The target is the protein with UniProt accession Q10081.

Target sequence: MSNLEFVYKYFNSLDVKELYDIYLLRTNVFVVEQKCAYPEVDEIDLKCGHLMLRNANGKLVAYARLIPEQQQTVRIGRVVVDPDERKNGYGRKLMLQALETSKQEFSSSKTFVLSSQEYAQPLYRSVGFKKCSDAYLEDGIPHVEMRLEL

Starting antibody Fv, numbered sequentially along each chain: VH: QVQLVQSGAEVKKPGSSVKVSCKASGYTFTDYYMHWVRQAPGQGLEWIGAIDPSDSYTDYNQKFKGRATITADKSTSTAYMELSSLRSEDTAVYYCAREWEDTYEVPFDYWGQGTLVTVSS VL: QIQLTQSPSSLSASVGDRVTITCSASQSISYMYWYQQKPGKAPKAWIYGASSLESGVPSRFSGSGSGTDYTLTISSLQPEDFATYYCQQYSSYPLTFGGGTKVEIK

In silico complex, binder last:
């Protein structure tokens, strides 16, 4: 359905239910499903923006965090879609909104970056990111840096 | 309905090249990666490479880099895989397969019917 | 590159039997995918994301596993389940497949 709602909040503006929903989604996918063995909740969460996509029933179906960095750069991280909501194109919708929200919230931003597992490159390419590194290991898992320049 | 229709079987001599086509219909061709996978007779599946049809960005299995060339024609919604310097061990059924470009999707949700390439002297 | 080892390479079972196929990766992967292939036909997507059934796949099929060890299970084998099943990883290039498990009905 087209009744999707994006909600963007800096950490200190999140309410406890929003924080619960974010960590439930992130831990269920990254820790439980993917078995990524590194700290899922980190101090970056305290200093970044949180972008939520909710469906008409209020369910959190996709999430990303927006991290301002030096040199007019925004890093997009923790990109995740609820396992039961896959095949609906929410990953692409989330990424398009992440770019738009970043431009609004970090108006001097010129460069967008992310660290992608190799399987996720097609998603990020679909919204304009290009690979800009060879593969490297991040906690034992192959990743590539991807970048989009305005 | 999604269909991937491949070109017909080919018989080739060692040292020659083959170019297999895969015509897509029933979806927006440029929204999905196209992959090429082969299966030697009685054997398993081997990935050759992939192309993003929107801008022709490609990734190859290093085993085939230098021999395989994957291309796409947006105007005809057709992907191509060319394999050069053919050897008898290249005898296989060659498949195209579509990948949805969203995270966590089924990587190869639709497959072509396969193209048998026989390499014999 | 990531090697996938399927076991067994073939099996025969009776209608109604529980069948389990395993796929072991040489290193940890994020997701395992499964395909069904019948003789003379292209593979069909069967299970994605380790445990999610593709549309039209009967509920007697299930997938499970994480890290390096994954399984496909058929809870009550039917005659139409005669096929070869392949696992596949998409965590690292080159993409790789298991060697296949041929399931035959006794």
């Amino acid at each position: 359905m087209s009744n999707l709602e994006f909600v963007y909040k800096y950490f200190n503006s999140l309410d406890v239910k929003e924080l619960y929903d974010i960590y439930l989604l992130r831990t269920n996918v990254f820790v439980v499903e993917q078995k990524c063995a590194y700290p899922e909740v980190d101090e970056i969460d305290l200093k970044c923006g949180h972008l939520m996509l909710r469906n008409a029933n209020g369910k959190l179906v996709a999430y990303a965090r927006l991290i301002p960095e030096q040199q007019q750069t925004v890093r997009i991280g923790r990109v995740v879609v609820d396992p039961d909501e896959r095949k609906n194109g929410y990953g692409r919708k989330l990424m398009l909104q992440a770019l738009e929200t970043s431009k609004q919230e970090f108006s001097s931003s010129k460069t967008f970056v992310l660290s992608s597992q190799e399987y996720a490159q097609p998603l990020y390419r679909s919204v304009g990111f290009k690979k800009c590194s060879d593969a490297y290991l991040e906690d034992g898992i192959p990743h590539v840096e991807m970048r989009l320049e305005l | 309905q999604v269909q991937l229709v491949q070109s017909g079987a080919e018989v080739k001599k060692p040292g020659s090249s083959v170019k297999v086509s895969c015509k897509a219909s029933g979806y927006t061709f440029t929204d999905y990666y196209m992959h090429w996978v082969r299966q030697a007779p009685g054997q398993g599946l081997e990935w050759i490479g992939a192309i993003d049809p929107s801008d022709s960005y490609t990734d190859y299995n290093q085993k085939f880099k230098g021999r395989a060339t994957i291309t796409a024609d947006k105007s005809t919604s057709t992907a191509y895989m060319e394999l050069s310097s053919l050897r008898s061990e290249d005898t296989a059924v060659y498949y195209c397969a579509r990948e949805w470009e969203d995270t966590y999707e089924v990587p190869f949700d639709y497959w072509g019917q396969g193209t048998l390439v026989t390499v014999s002297s | 590159q990531i090697q996938l080892t399927q076991s067994p390479s073939s099996l025969s079972a009776s209608v109604g039997d529980r069948v389990t196929i395993t796929c072991s990766a040489s290193q940890s992967i994020s997701y395992m995918y499964w395909y069904q292939q019948k003789p003379g036909k292209a593979p069909k997507a069967w299970i994605y994301g380790a445990s999610s059934l593709e549309s039209g796949v009967p509920s007697r099929f299930s997938g499970s596993g994480s890290g390096t060890d994954y399984t496909l299970t058929i809870s009550s084998l039917q005659p139409e389940d005669f096929a070869t099943y392949y696992c596949q990883q998409y965590s690292s290039y080159p993409l790789t497949f298991g060697g296949g498990t041929k399931v035959e009905i006794k």

Every structure and binding effect here is a computational prediction, presumably sensible but never measured.

## Mutant 1: VH Y104W and E105M

Q: In CDR-H3, VH Tyr104 lies against target Val29, Arg86 and Tyr119 and hydrogen-bonds to Gln34, while VH Glu105 meets target Arg86 and Lys87. What do Y104W and E105M do?

A: The mutant is predicted to bind much more tightly and becomes the incumbent, the design to beat. VH Trp104 reaches target Val79, Tyr119, Ala120, Leu123 and Tyr124, and VH Met105 touches target Arg86 and Tyr119. Burying more nonpolar surface probably outweighs the lost hydrogen bonds, though neither substitution can claim the gain alone.

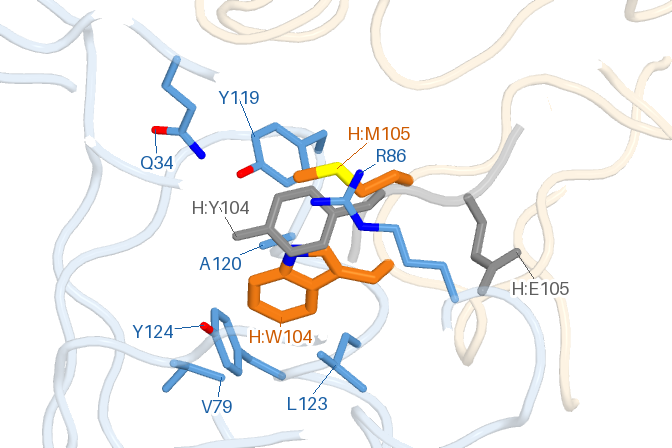
VH Y104W and E105M, with old side chains gray, new ones orange and target residues, including Val79, Arg86 and Tyr119, blue. In every panel, a dashed line is a polar contact in that particular model; the description keeps to bonds found in a majority of the models.

## Mutant 2: VH Y33W

Q: VH Tyr33 in CDR-H1 rests on target Pro122 and Arg125, hydrogen-bonding to the latter. How does Y33W fare?

A: It is computed to be favorable and is kept. VH Trp33 loses the hydrogen bond but covers target Gln121 as well as Pro122 and Arg125. The broader ring plausibly fits this helix surface better.

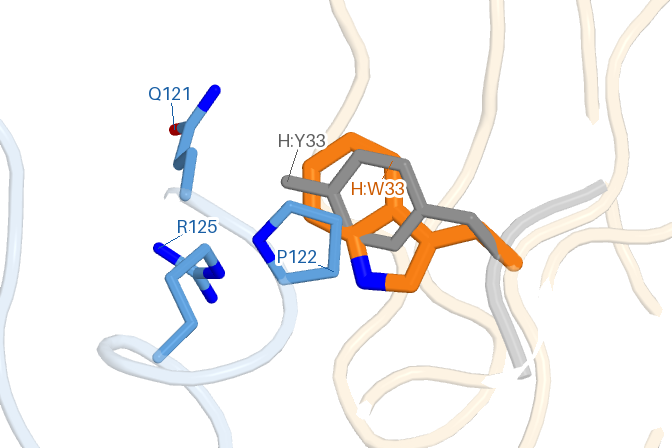
VH Y33W beside target Gln121, Pro122 and Arg125.

## Mutant 3: VH E101Y, D102E and T103F

Q: In CDR-H3, VH Glu101 contacts target Pro122, Leu123 and Ser126, VH Asp102 meets target Gly89, Gly91 and Arg92, and VH Thr103 grazes target Lys87. What about E101Y, D102E and T103F?

A: The trio is expected to hurt and is dropped. VH Tyr101 adds target Arg92, VH Glu102 bonds to the target backbone from Tyr90 to Arg92, and VH Phe103 reaches target Tyr119, Ala120 and Leu123. However, hydrogen bonds to target Gln121 disappear, suggesting that the bulkier loop shifts the binder.

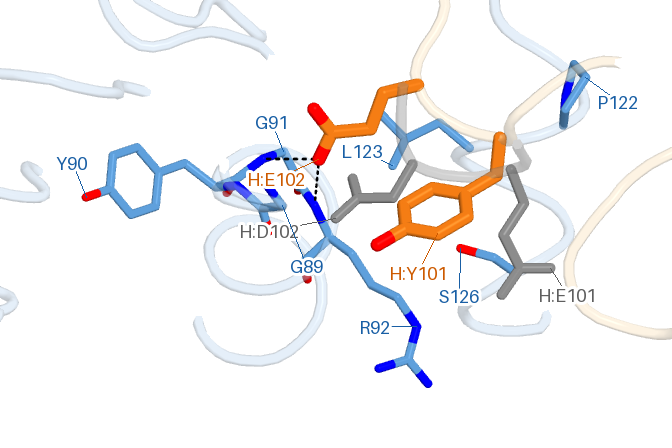
VH E101Y and D102E near target Gly89, Arg92 and Leu123.

## Mutant 4: VH E101Y and D102E

Q: VH Glu101 again starts against target Pro122 and Ser126, and VH Asp102 by target Gly91 and Arg92. What if E101Y and D102E come without T103F?

A: Predicted binding is about unchanged, so the incumbent stays. VH Tyr101 again adds target Arg92, and VH Glu102 bonds to the backbone of target Gly91 and Arg92. The comparison points to T103F as the previous mutant's liability.

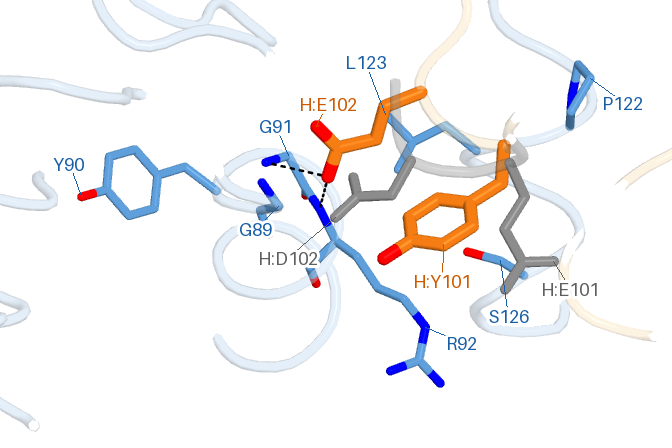
VH E101Y and D102E with target Gly91, Arg92, Pro122 and Ser126.

## Mutant 5: VH E101Y and VL S91T

Q: VL Ser91 in CDR-L3 hydrogen-bonds to target Gln117 and Glu118, and VH Glu101 sits on target Pro122 and Ser126. How does VL S91T combine with VH E101Y?

A: The pair is predicted to bind slightly more tightly, and both carry forward. VH Tyr101 adds target Arg92 and retains its backbone bond to target Leu123. VL Thr91 trades its hydrogen bonds for glancing contact with target Glu118, Ile141 and Pro142. Extra packing at either site could explain the small gain.

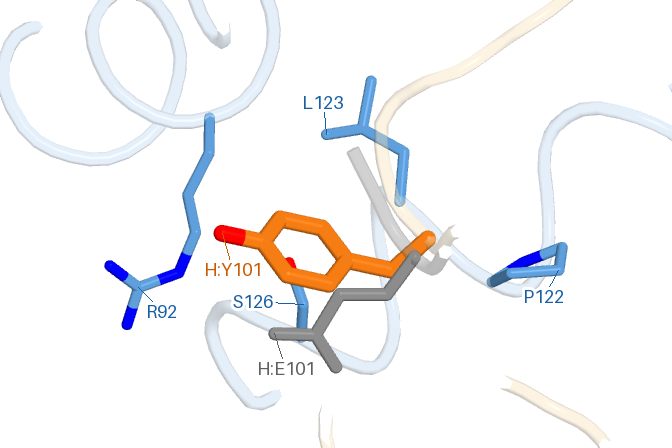
VH E101Y among target Arg92, Pro122, Leu123 and Ser126.

## Mutant 6: VH W104Y, VH M105D and VL S52E

Q: VH Trp104 now touches target Val79, Val80, Val81, Tyr119 and Leu123, VH Met105 leans on target Arg86, and VL Ser52 in CDR-L2 has no regular partner. What follows from W104Y, M105D and S52E?

A: The set is computed to be unfavorable and is discarded. VH Tyr104 meets target Val29, Val80 and Arg86 and bonds to the Val79 backbone, while VH Asp105 touches target Tyr119. VL Glu52 lands near target Asp84, so charge repulsion may compound a loss of nonpolar packing.

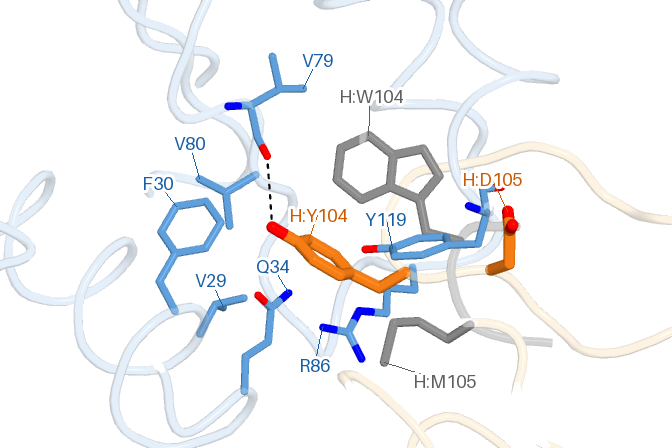
VH W104Y and M105D near target Val29, Val79, Arg86 and Tyr119.

## Mutant 7: VH D55W and M105Y

Q: VH Asp55 in CDR-H2 forms salt bridges with target Arg125 and Lys130, and VH Met105 contacts target Arg86. What happens with D55W and M105Y?

A: This mutant is predicted to bind far more weakly and is dropped. Its placement on the target is too uncertain to read contacts from. Removing the salt bridges is a plausible cause, but so is crowding by either new ring.

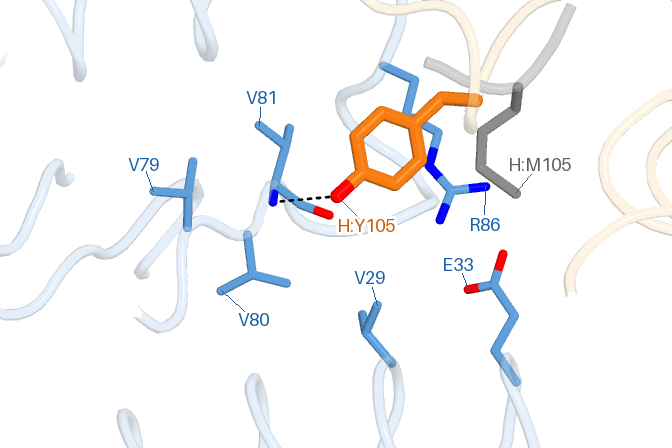
VH M105Y with target Val29, Glu33, Val81 and Arg86.

## Mutant 8: VH D102E, T103F and M105D

Q: VH Asp102 bonds to the backbone of target Gly91 and Arg92, VH Thr103 brushes target Lys87, and VH Met105 rests on target Arg86. How do D102E, T103F and M105D fare?

A: They are expected to hurt, and the incumbent stands. VH Glu102 keeps those bonds, VH Phe103 presses on target Tyr119 and Ala120, and VH Asp105 bonds to the target Lys87 backbone. VL contacts with target Gln117 and Lys35 are lost, perhaps because the enlarged loop displaces the binder.

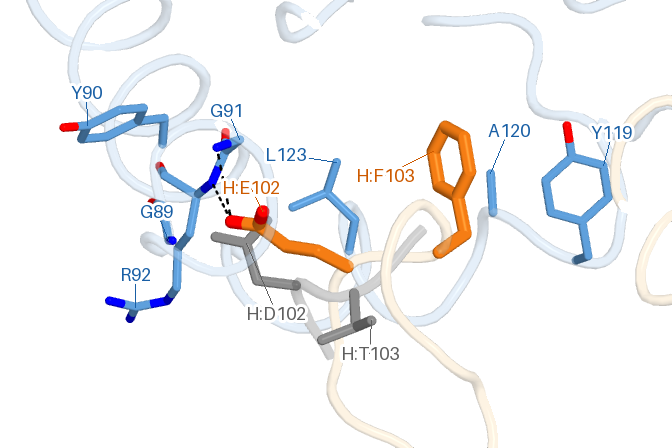
VH D102E and T103F beside target Gly91, Arg92, Tyr119 and Ala120.

## Mutant 9: VH W100G

Q: VH Trp100 in CDR-H3 lies over target Lys87 and Gly89. What does removing its side chain with W100G do?

A: The substitution is computed to be unfavorable, so tryptophan stays. VH Gly100 makes no lasting contact, and VH Tyr101 loses its backbone bond to target Leu123. The ring probably both covers the target and braces the loop, which flexible glycine would do poorly.

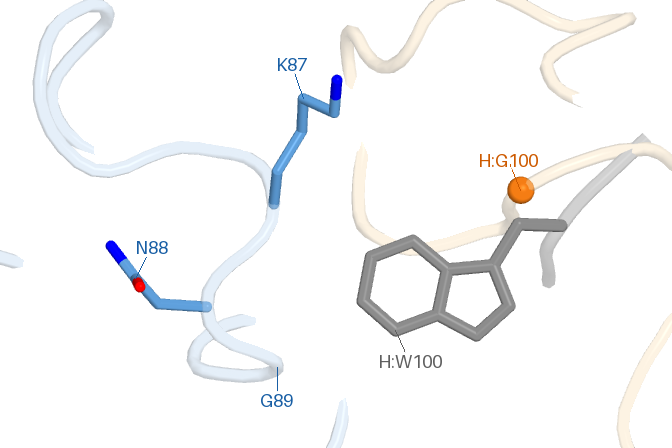
VH W100G next to target Lys87, Asn88 and Gly89.

## Mutant 10: VH D102E and M105D

Q: VH Asp102 holds the backbone of target Gly91 and Arg92, and VH Met105 touches target Arg86. What do D102E and M105D do by themselves?

A: They are expected to help slightly, giving a new incumbent. VH Glu102 preserves the backbone bonds, and VH Asp105 forms a salt bridge with target Arg86, perhaps partly offset by nearby target Glu33. Only T103F separates this design from mutant 8, again implicating the phenylalanine.

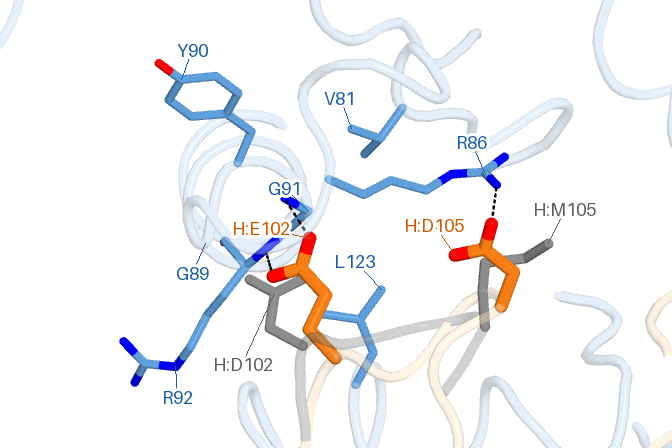
VH D102E and M105D with target Arg86, Gly91 and Arg92.

## Mutant 11: VH T103L and W104Y

Q: VH Thr103 skims target Tyr119, while VH Trp104 nestles among target Val79, Val81, Arg86, Tyr119 and Leu123. What comes of T103L and W104Y?

A: The mutant is predicted to bind more weakly and is set aside. VH Leu103 takes up target Val79, Ala120 and Leu123, and VH Tyr104 shifts toward target Val29. VH Tyr101 loses its backbone bond, suggesting that the new packing distorts the loop.

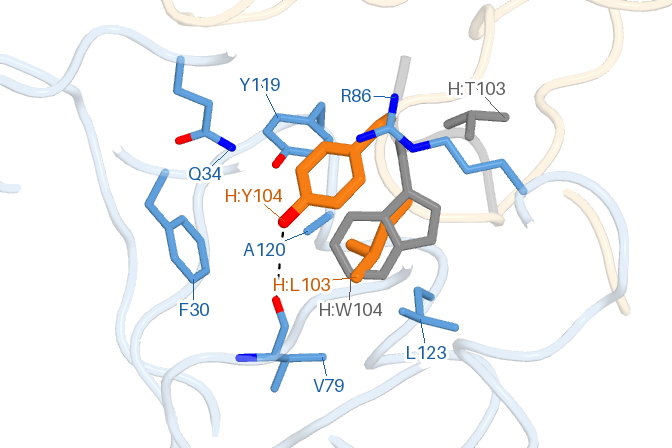
VH T103L and W104Y near target Val79, Arg86, Ala120 and Leu123.

## Mutant 12: VH W104Y and VL S30T

Q: VH Trp104 occupies the patch around target Val79 and Leu123, and VL Ser30 in CDR-L1 hydrogen-bonds to target Gln117. How about VH W104Y with VL S30T?

A: The pair is computed to be roughly neutral and is not adopted. VH Tyr104 covers much the same patch, while VL Thr30 keeps the bond and adds target Gln34. Tyrosine can apparently stand in here, unless the threonine masks a cost.

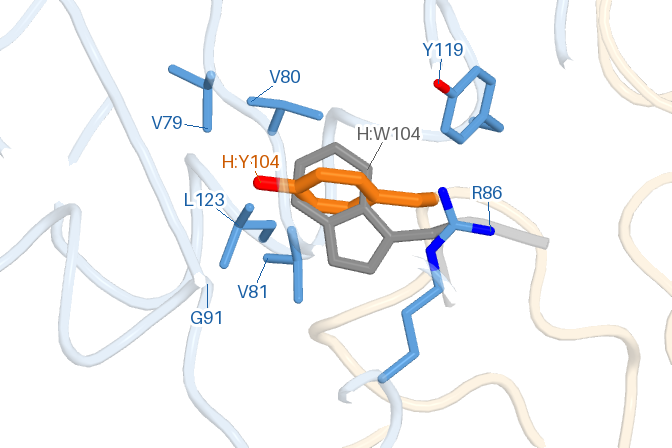
VH W104Y among target Val79, Val80, Val81, Tyr119 and Leu123.

## Mutant 13: VH E102H

Q: VH Glu102 fits against target Gly89, Gly91 and Leu123 and bonds to the Gly91 and Arg92 backbone. What is the effect of E102H?

A: It is computed to be strongly unfavorable, and glutamate stays. VH His102 contacts only target Arg92. This target segment begins a helix, where exposed backbone NH groups typically welcome a carboxylate. That would explain why aspartate and glutamate both serve better than histidine.

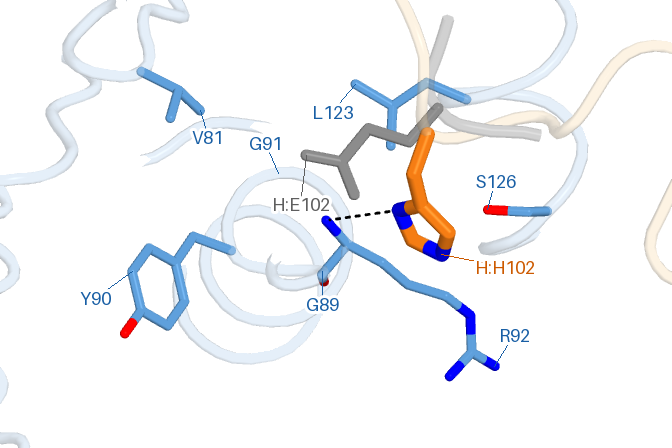
VH E102H beside target Gly89, Gly91, Arg92 and Leu123.

## Mutant 14: VH T103F and W104Y

Q: VH Thr103 only grazes target Tyr119, and VH Trp104 spans target residues including Val79, Val81 and Leu123. What do T103F and W104Y bring?

A: The design is predicted to bind far more weakly and is discarded. VH Phe103 occupies target Val79, Ala120, Leu123 and Tyr124, with VH Tyr104 on target Val29, Arg86 and Tyr119. VH Trp100 loses its contacts and VH Tyr101 its backbone bond, so filling the patch this way seems to unseat the loop.

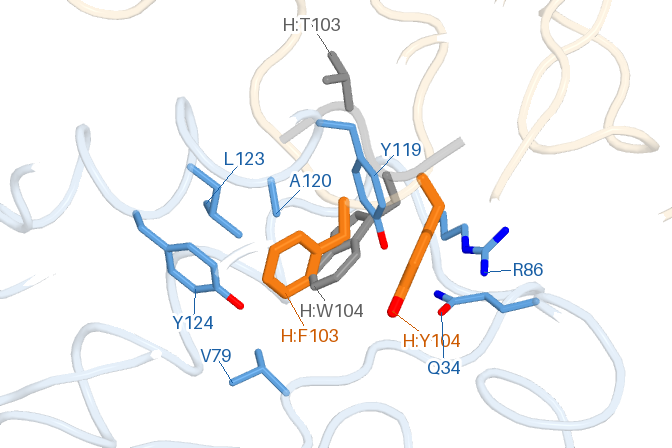
VH T103F and W104Y with target Val79, Arg86, Tyr119 and Tyr124.

## Mutant 15: VH A50E

Q: VH Ala50 in CDR-H2 makes no consistent contact with the target. What does A50E change?

A: It is expected to help slightly and joins the incumbent. VH Glu50 has no regular target partner either, and salt bridges to target Lys131 and Arg86 disappear elsewhere. The contacts do not explain this gain.

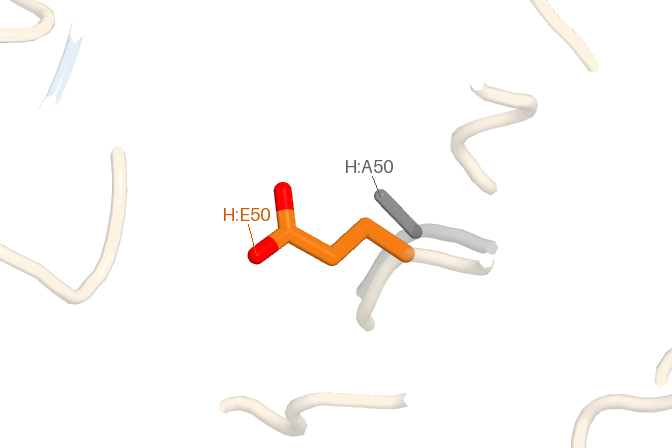
VH A50E, with no target residue close enough to draw.

## Mutant 16: VH T103L

Q: VH Thr103 lightly touches target Tyr119 and Pro122. How does T103L fare alone?

A: The substitution is computed to be unfavorable and is dropped. VH Leu103 settles on target Tyr119, Ala120 and Leu123, but VH Trp100 leaves target Gly89 and VH Tyr101 loses its backbone bond. Bulk here again appears to cost the neighbors more than it earns.

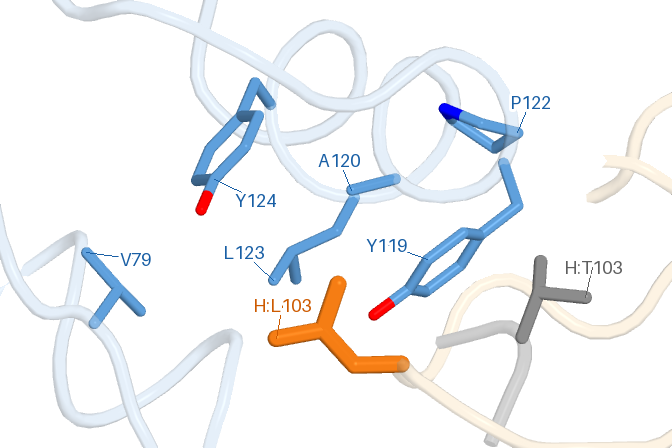
VH T103L near target Tyr119, Ala120, Pro122 and Leu123.

## Mutant 17: VH W104Y

Q: In the current incumbent, VH Trp104 rests on target Val81 and Arg86. What does W104Y do alone?

A: It is expected to hurt, so tryptophan remains. VH Tyr104 touches the same residues, but VH Glu102 loses target Leu123 and its bond to the target Arg92 backbone. The larger ring may help position the loop in this design.

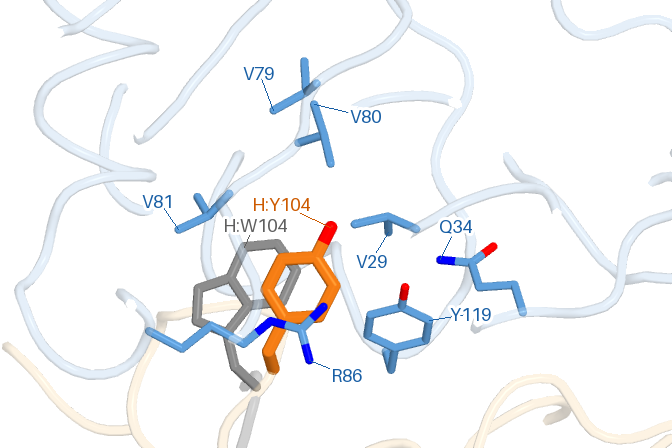
VH W104Y beside target Val79, Val81 and Arg86.

## Mutant 18: VH W104Y and VL S30T revisited

Q: VH Trp104 contacts target Val81 and Arg86, and VL Ser30 bonds to target Gln117. How do W104Y and S30T behave with VH Glu50 present?

A: This time the mutant is predicted to bind more weakly, and the incumbent holds. VH Tyr104 meets target Val80 and Arg86 and bonds to the Val79 backbone, while VL Thr30 adds target Gln34. Neighboring VH residues lose packing on target Pro122 and Leu123. Tolerance for this pair seems to depend on the surrounding sequence.

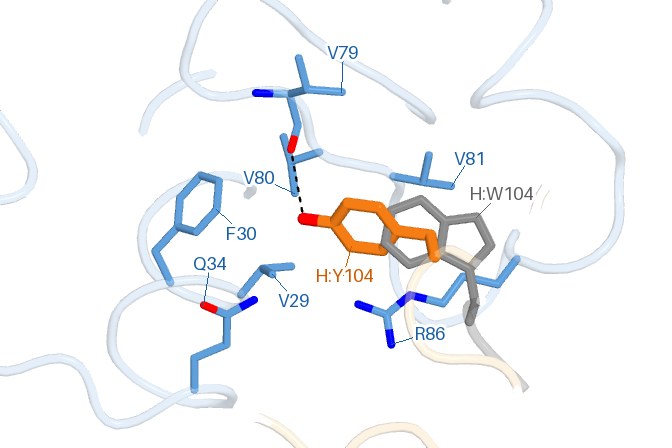
VH W104Y with target Val79, Val80 and Arg86.

## What this target wants

The best design is mutant 15, which is predicted to bind far more tightly than the start. It carries VH Y33W, A50E, E101Y, D102E, Y104W and E105D, plus VL S91T.

Final sequence: VH: QVQLVQSGAEVKKPGSSVKVSCKASGYTFTDYWMHWVRQAPGQGLEWIGEIDPSDSYTDYNQKFKGRATITADKSTSTAYMELSSLRSEDTAVYYCAREWYETWDVPFDYWGQGTLVTVSS VL: QIQLTQSPSSLSASVGDRVTITCSASQSISYMYWYQQKPGKAPKAWIYGASSLESGVPSRFSGSGSGTDYTLTISSLQPEDFATYYCQQYTSYPLTFGGGTKVEIK

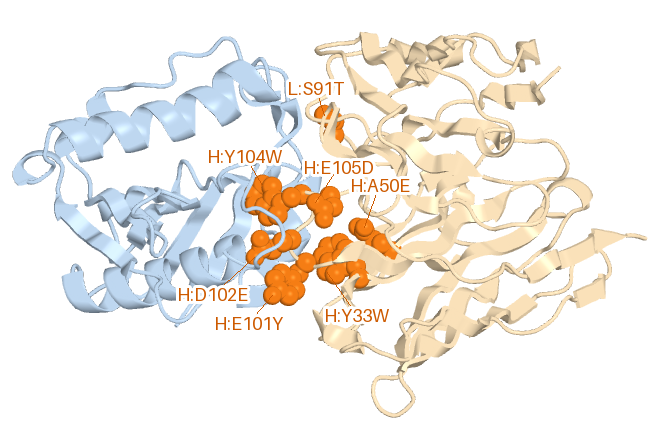
The whole final complex, with the target pale blue, the binder pale orange and side chains that differ from the start as orange spheres.

The predictions favor an interface built around CDR-H3. They prefer tryptophan at VH 100 over target Lys87 and Gly89, an acid at VH 102 against the backbone of target Gly91 and Arg92, and tryptophan at VH 104 by target Val81 and Arg86. Tyrosine fits at VH 101, as does aspartate at VH 105, which ends up paired with target Lys87, though neither is tested alone.

Around that loop, they favor tryptophan at VH 33 on the target helix bearing Pro122 and Arg125, with VH Asp52 and Asp55 supplying salt bridges to that arginine. VL Tyr31, Tyr90 and Tyr93, never varied, together cover target Glu33, Gln34, Glu118 and Tyr119.

The predictions argue against leucine or phenylalanine at VH 103, glycine at VH 100, histidine at VH 102, VH D55W combined with M105Y and, in most settings, tyrosine at VH 104. Above all, they favor keeping a small residue like threonine at VH 103, where added packing repeatedly comes with lost contacts elsewhere.